The surface this nanobody covers on nicotinamide-nucleotide adenylyltransferase is built from helices and the loops beside them. It offers a patch of aromatic and aliphatic side chains, with several charged residues nearby.

The target sequence: MMRAFYIGRFQPYHFGHHAVITRIAEEVDELVIGIGSAQKSHEATDPFTAGERVLMLYNALENLPVRHYVLPIEDVRYNSIWVHHVASRTPRFDVVYSNNPLVIQLFREAGFCVKESPLYVRERYSGTEIRRRMIAGEKWEHLVPKPVAETIKDIDGITRLRNVSASDSNFSL

The starting nanobody: QVQLVESGGALVQPGGSLRLSCAASGFGRRIPLMRWYRQAPGKEREWVAGMETISMTKSYEDSVKGRFTISRDDARNTVYLQMNSLKPEDTAVYYCNVLSFREYWGQGTQVTVSS

Predicted complex (target, then binder):
Amino acid sequence: MMRAFYIGRFQPYHFGHHAVITRIAEEVDELVIGIGSAQKSHEATDPFTAGERVLMLYNALENLPVRHYVLPIEDVRYNSIWVHHVASRTPRFDVVYSNNPLVIQLFREAGFCVKESPLYVRERYSGTEIRRRMIAGEKWEHLVPKPVAETIKDIDGITRLRNVSASDSNFSL
Amino acid sequence: QVQLVESGGALVQPGGSLRLSCAASGFGRRIPLMRWYRQAPGKEREWVAGMETISMTKSYEDSVKGRFTISRDDARNTVYLQMNSLKPEDTAVYYCNVLSFREYWGQGTQVTVSS
């Protein structure tokens, strides 16, 4: 039994993430997917809640041929406790997949097997570019799995993103 | 090595049909996403159709919906674009695109719809 860990913000989940997850699923028996910065939402760079992101991944991965877990993971103040924090929120896992240098460093220092495979070439598929297109009224739906696009439309997510991205109208509660 | 080889581009009359093929080699067992793009002279490259492997979901750009059909032969790692009711505005170089660990592009195949 080999269980992998993979973490991303998924703001939103897109085909870049999907391609990576699909390839990891060919190498392992189970996959733990962490939704990073789970506490963030309704911001220009993080428009969607953790629950909305869970729904996006749940529906997009319905037919993934391995058992998988989608688990929100909030940020912590100190990087030095972050691996322990992740471990407290997840089933045990045997290998970490990441292209984030900090994630790689922290897990390796904690004694985990980390695969840095070439999973990080995503110039056209980035959350930043997709959000830019949403704000600008440019085509974006072909950059994400269909269930992700449906979820964003169901929550009126484009309107939310545009409203929270307006620099002169950002107010605290 | 990784290769994408398109074929099937030709000169056709308006209302005609063509079938484009893209043979993918050097990719593991499963290709997550296979797509067709096109680029008309003087225009930016645009997405035309795509097929996602896990859900088997097909998607199309609005101007080709109902006229073009994407399909796949998993045994041969080949994706097809059946283009029916071709119009002069469909004239373009058609590119195969694969998203796996990286984004890969083919060399393109010319489709010309003469009036």

Residues are numbered sequentially along each chain, without an antibody numbering scheme. Every structure here is a prediction, and every binding outcome is computed from those structures rather than measured.

In the starting model, binder L33 in CDR1, E52 in CDR2 and L99 in CDR3 converge on target F15. Binder I54 lies against target T22, N63 and L64, and binder F101 against target R23 and P118. The framework joins in, with W47 on target H142 and E61 paired with target K139. Each design is made from the parent sequence, meaning the best one so far, and is compared with it.

## Design 1: E103A

E103A has a plain predicted consequence for complex formation: a loss. Binder E103, in CDR3, forms a salt bridge with target R124, whereas alanine only grazes target V121. Removing the carboxylate removes the charge pair, which is the likely cost. The parent sequence keeps its glutamate.

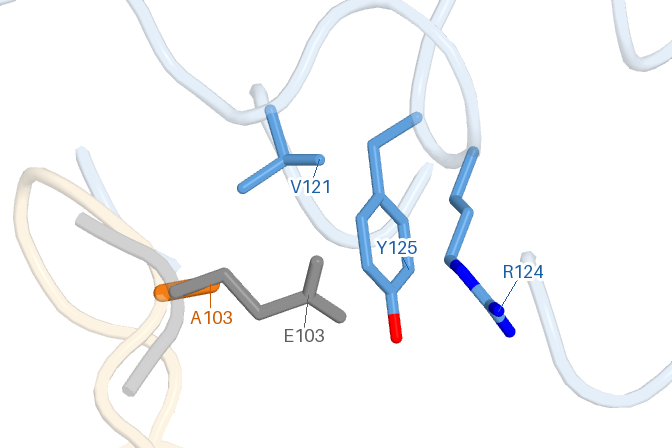
E103A is shown with the old side chain in gray, the new one in orange, and target V121, R124 and Y125 in blue. Each close-up shows one of several predicted models, with close polar atoms joined by dashes; the text follows the consensus of the predictions, so the two can differ.

## Design 2: I54A

The I54A variant is predicted to be a weaker binder than the parent sequence. The CDR2 isoleucine rests on target T22, N63 and L64, and alanine retains just a glancing contact with N63. A methyl group seems too small to cover this partly hydrophobic site, and the mutation is dropped.

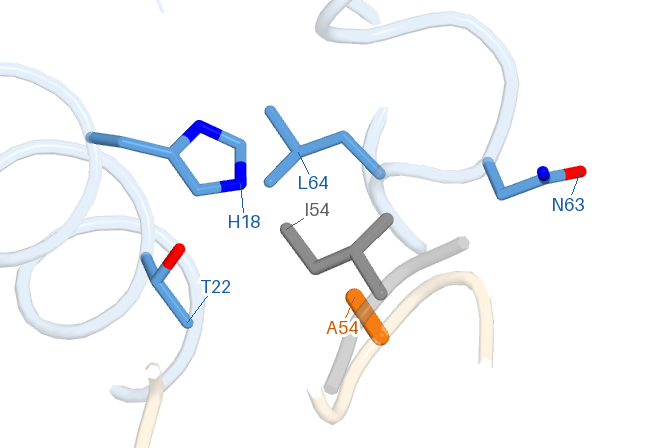
I54A is shown with target H18, T22, N63 and L64.

## Design 3: G28I+S55Y

G28I+S55Y leaves the modelled hold on the target much looser. In the parent sequence, G28 in CDR1 just brushes target R23, and S55 in CDR2 just brushes target N63. With both enlarged, the binder cannot be placed reliably, so there are no new contacts to read. Lost glycine flexibility or crowding by tyrosine could be responsible, but the pair does not separate them. Neither is kept.

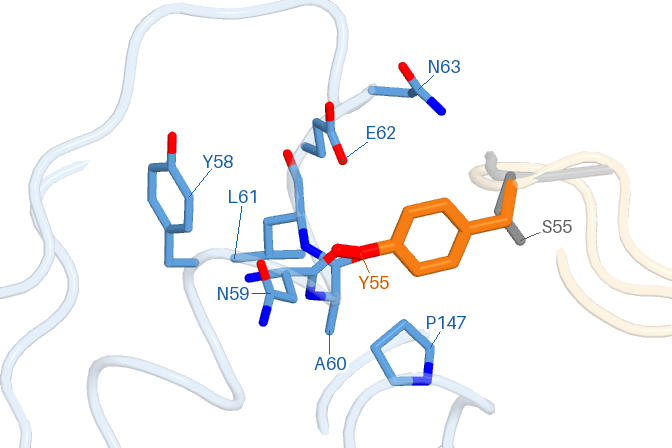
S55Y is shown beside target residues Y58 through N63 and P147.

## Design 4: L99A

The short version for L99A: much worse binding is expected. Binder L99 lies against target F15, A19 and Y125, a largely nonpolar surface well suited to leucine. With alanine, the prediction no longer settles on a trustworthy complex, which suggests that covering this patch helps anchor the whole binder. Leucine stays.

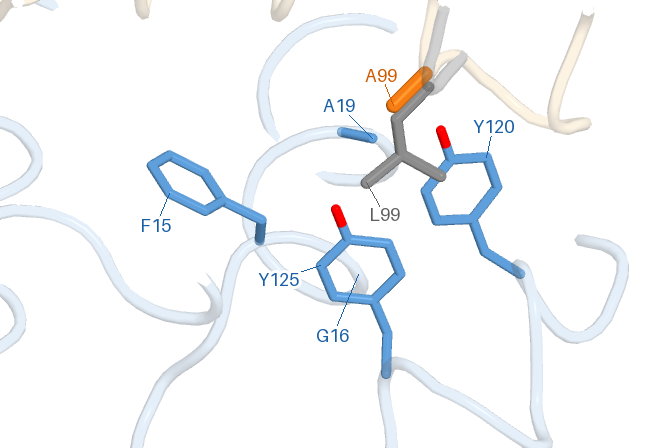
L99A is shown with target F15, G16, A19, Y120 and Y125.

## Design 5: L99N

For L99N, the computed effect on complex formation is a large loss. Asparagine is close to leucine in size, but it brings a polar amide to the position facing target F15, A19 and Y125. Again no dependable binding geometry emerges. Restoring bulk is apparently not enough without nonpolar character, and the parent sequence is unchanged.

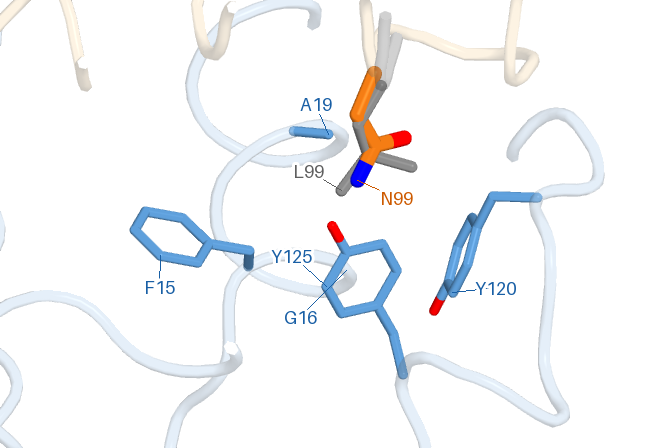
L99N is shown among target F15, G16, A19, Y120 and Y125.

## Design 6: T57Y

The T57Y variant is about the same as the parent sequence in predicted binding. Threonine at this CDR2 position leans on target K146, and so does tyrosine. The ring is accommodated but finds no new partner, which may be why it adds nothing. T57 is retained.

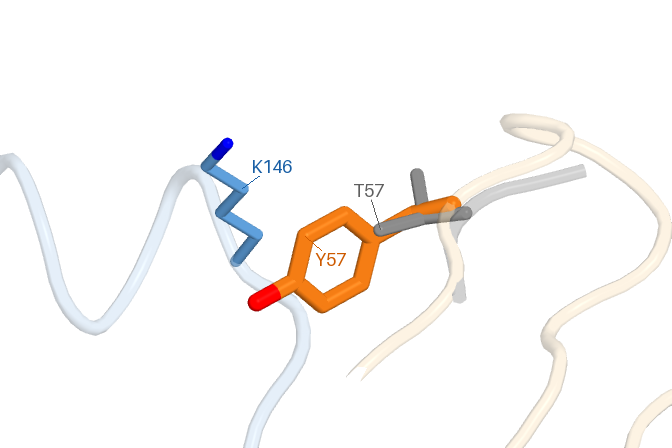
T57Y is shown next to target K146.

## Design 7: I54V

I54V tightens the binder's predicted hold on the target. Where isoleucine meets target T22, N63 and L64, valine sits against target H18, L61 and L64 and makes a backbone hydrogen bond to N63. CDR1 changes too: binder R29 gains packing and a salt bridge with target E26, while binder R30 loses its backbone hydrogen bond to E26 and binder P32 leaves target A19.

Valine keeps the branched, nonpolar character with one carbon fewer. It may let the loop seat more closely while still filling space that alanine leaves empty. I54V enters the parent sequence.

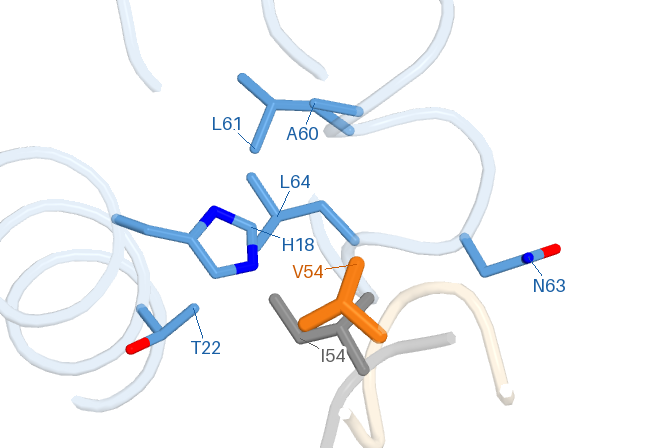
I54V is shown with target H18, T22, A60, L61, N63 and L64.

## Design 8: L99Y

In brief, L99Y is predicted to bind much worse. Tyrosine might seem a natural partner for target F15 and Y125, but with it in place of the CDR3 leucine, the binder's position becomes uncertain. The ring may be too long or rigid for the site, though there are no reliable contacts to confirm that. The mutation is set aside.

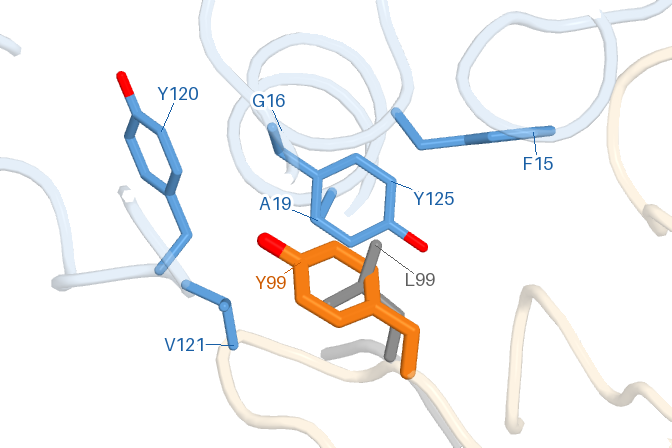
L99Y is shown with target F15, G16, A19, Y120, V121 and Y125.

## Design 9: F101L

F101L brings a predicted gain in complex formation. In the current parent sequence, this CDR3 phenylalanine rests on target R23. Leucine keeps that contact and adds target Y120, although binder L99 loses its contact with target A19. A smaller, more flexible hydrophobe plausibly fits better between the helix bearing R23 and the loop bearing Y120. The parent sequence now carries I54V+F101L.

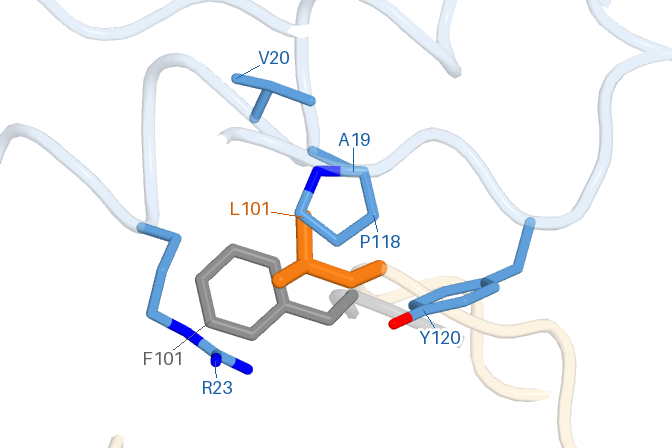
F101L is shown with target A19, V20, R23, P118 and Y120.

## Design 10: L33G

The L33G variant is modelled as a weaker binder than the parent sequence. Binder L33, in CDR1, presses against target F15, while glycine makes no persistent contact. Binder R35 also loses its hydrogen bond to target Y125, and binder V54 loses target L61 and its main-chain hydrogen bond with N63. New packing of V54 on target N63 and L99 on target A19 apparently does not compensate. The leucine probably both covers F15 and steadies its neighbours, and it stays.

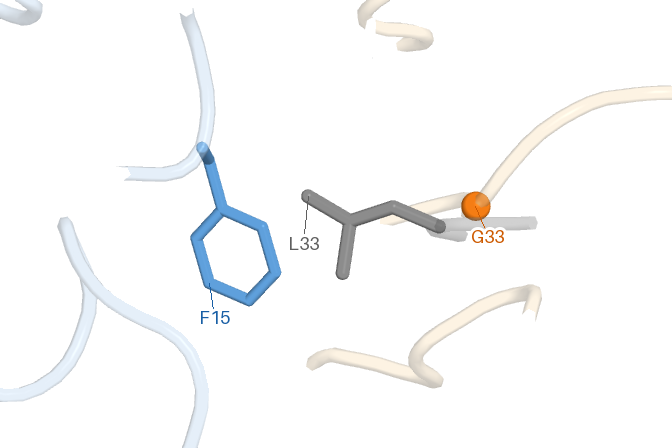
L33G is shown opposite target F15.

## Design 11: T57S

T57S leaves the computed hold on the target about as it was. Serine lies against target K146 just as threonine does. Since tyrosine also makes little difference, this CDR2 contact seems insensitive to side-chain size. The parent sequence keeps threonine.

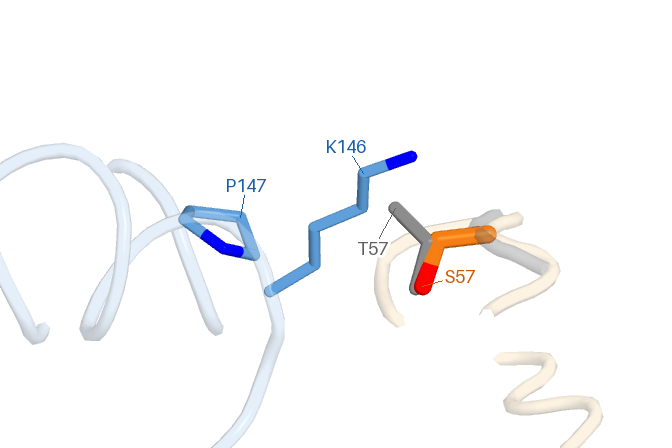
T57S is shown beside target K146 and P147.

## Design 12: V54T

The prediction for V54T, in short: much worse binding. Binder V54 contacts target H18, L61 and L64 and hydrogen bonds through its backbone to N63. Threonine touches N63 and L64 but gives up the rest. Along CDR2, S55 comes away from target A60 and P147, and M56 from target N63, while elsewhere binder P32 and E61 gain packing on target A19 and K139, respectively.

Threonine has nearly the shape of valine, so the likely problem is a hydroxyl where the site prefers a methyl. Valine is retained.

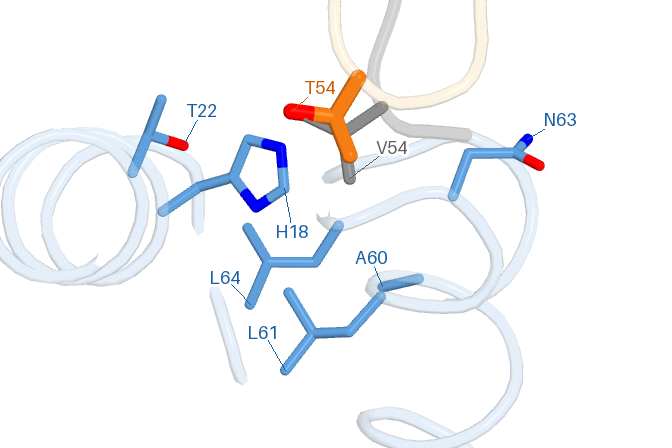
V54T is shown among target H18, T22, A60, L61, N63 and L64.

## Design 13: L99V+L101W

With L99V+L101W, the predicted consequence for complex formation is a large loss. Binder L99 sits on target F15 and Y125, whereas valine only skims A19, V121 and Y125. At binder position 101, tryptophan keeps target R23 but trades Y120 for Y97, S117 and P118.

Binder R30, P32 and R35 regain contacts seen at the start, but the R29 salt bridge to target E26, the V54 main-chain bond to target N63 and the S55 contact with target A60 all go. Valine may be too short and tryptophan may displace the binder, but neither is tested alone. Both leucines stay.

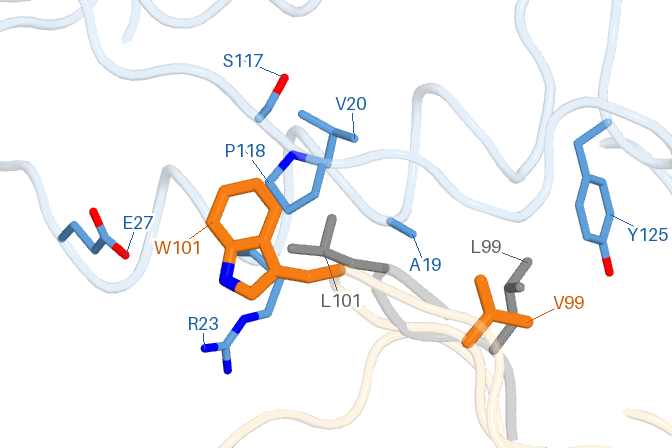
L99V+L101W is shown with target A19, V20, R23, E27, S117, P118 and Y125.

## Design 14: P32A+S59L

The P32A+S59L variant is expected to bind more weakly than the parent sequence. In CDR1, proline only grazes target T22, while alanine settles against A19 and T22. In CDR2, leucine turns serine's faint contact with target K146 into real packing. These local gains do not explain the result. Binder K58 does lose its backbone hydrogen bond to K146, and removing proline may loosen CDR1, but the cost cannot be assigned to either mutation. Neither is carried forward.

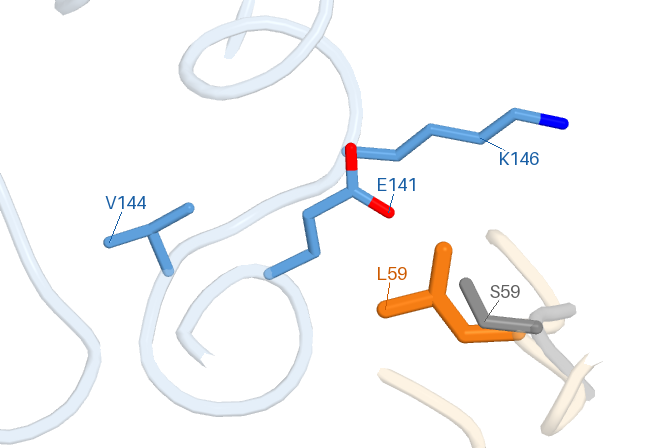
S59L is shown with target E141, V144 and K146.

## Design 15: S55D

S55D greatly loosens the predicted hold on the target. In this parent sequence, S55 of CDR2 is tucked against target A60 and P147, and aspartate manages only light contact with N63 and P147. Binder V54 loses target L61 and the main-chain bond to N63. Binder R29 loses its salt bridge to target E26, although R30 and P32 pick up contacts on that same helix. A carboxylate is costly to desolvate against alanine and proline, which may push the loop out of place. Serine stays.

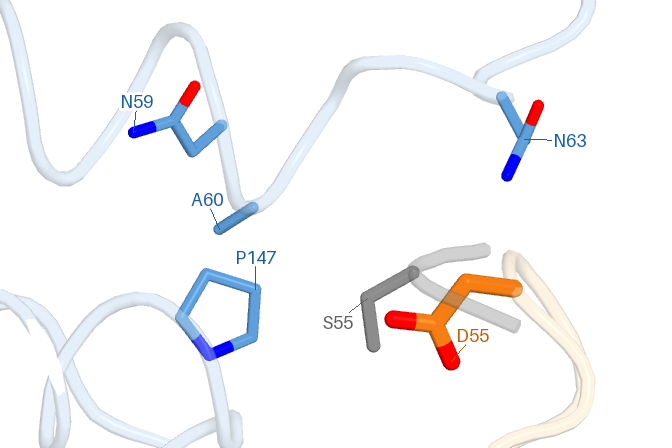
S55D is shown with target N59, A60, N63 and P147.

## Design 16: L99Y with L101 present

The short version for L99Y on this newer parent sequence: much worse predicted binding again. This time the complex can be read, with tyrosine contacting target G16 and A19 as well as leucine's partners, F15 and Y125. Those contacts alone do not account for the loss. The larger ring or its hydroxyl may fit poorly even while touching more of the target. L99 remains.

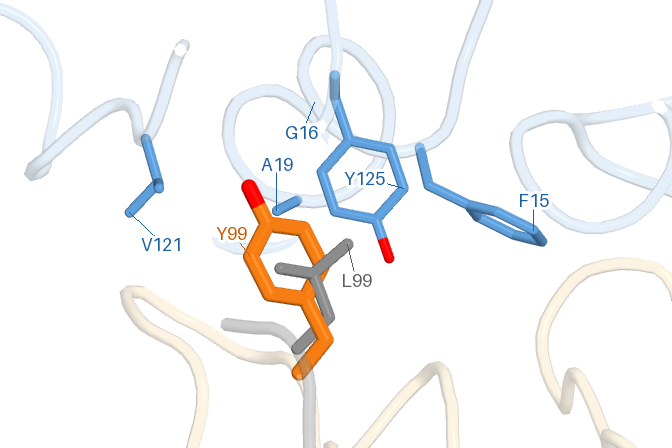
L99Y is shown against target F15, G16, A19, V121 and Y125.

## Design 17: R29Y+E52D

For R29Y+E52D, the modelled effect on complex formation is a gain. In CDR1, arginine's packing and salt bridge with target E26 give way to tyrosine lying against target R23. In CDR2, aspartate keeps the hydrogen bond to target H18 but sheds glutamate's packing on F15 and H18. Binder T57 also gains target P147.

An aromatic ring often pairs well with arginine, and the shorter acid may make its hydrogen bond with less flexibility to give up. Either could contribute, and the two enter the parent sequence together.

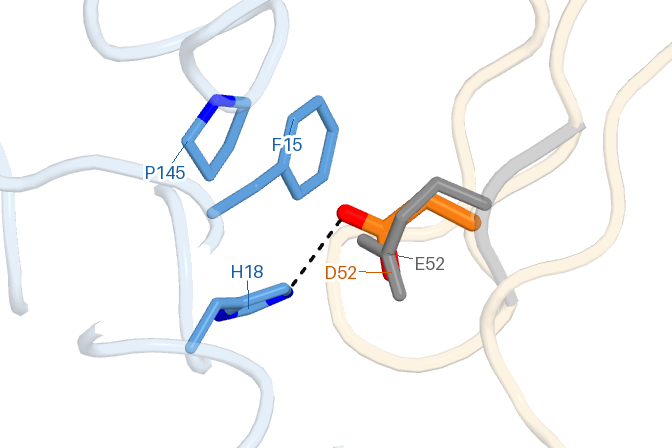
E52D is shown with target F15, H18 and P145.

## The resulting nanobody

The best design carries R29Y+E52D+I54V+F101L. It is predicted to bind far better than the starting nanobody, and its interface is modelled with confidence.

Its sequence: QVQLVESGGALVQPGGSLRLSCAASGFGYRIPLMRWYRQAPGKEREWVAGMDTVSMTKSYEDSVKGRFTISRDDARNTVYLQMNSLKPEDTAVYYCNVLSLREYWGQGTQVTVSS

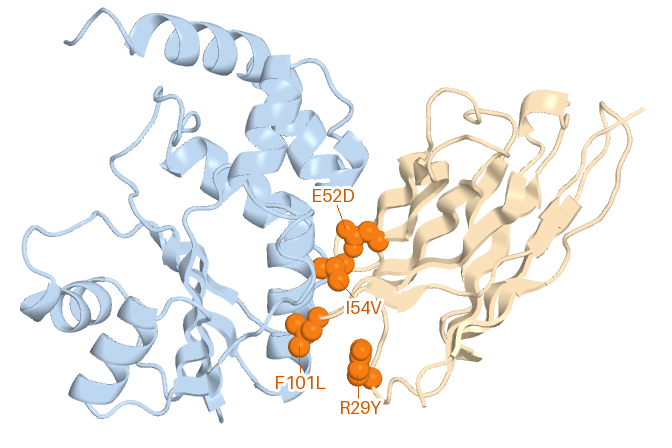
The whole final complex is shown with the target in pale blue, the binder in pale orange, and the side chains changed by R29Y+E52D+I54V+F101L as orange spheres.

## What this target wants

The predictions favor aliphatic side chains of closely matched size at the heart of the interface. Binder position 99 prefers leucine against target F15, V121 and Y125, and alanine, asparagine and tyrosine each do far worse. Position 54 prefers valine against target H18, T22, L61 and L64, with its main chain bonded to N63. Leucine at 33 covers target F15, H18 and A19. Leucine at 101 does better than phenylalanine, and in the final model it meets target V20 and R23 while its backbone bonds to Y120.

Around these, the models favor binder E103 paired with target R124, and a small, uncharged S55 against target A60 and P147. Binder Y29 on target R23 and binder D52 on target H18 are supported only as a pair. Position 57 tolerates both serine and tyrosine, while the framework contacts of W47 and E61 persist but are untested.

The changes to avoid, on these predictions, are cutting binder positions 33, 54 or 99 down to glycine or alanine, putting polar groups at 54 or 99, placing an acid at 55, and removing the acid at 103. Extra bulk or extra contacts are no guarantee of improvement: the models favor side chains that fit the nonpolar patches while leaving the backbone hydrogen bonds intact.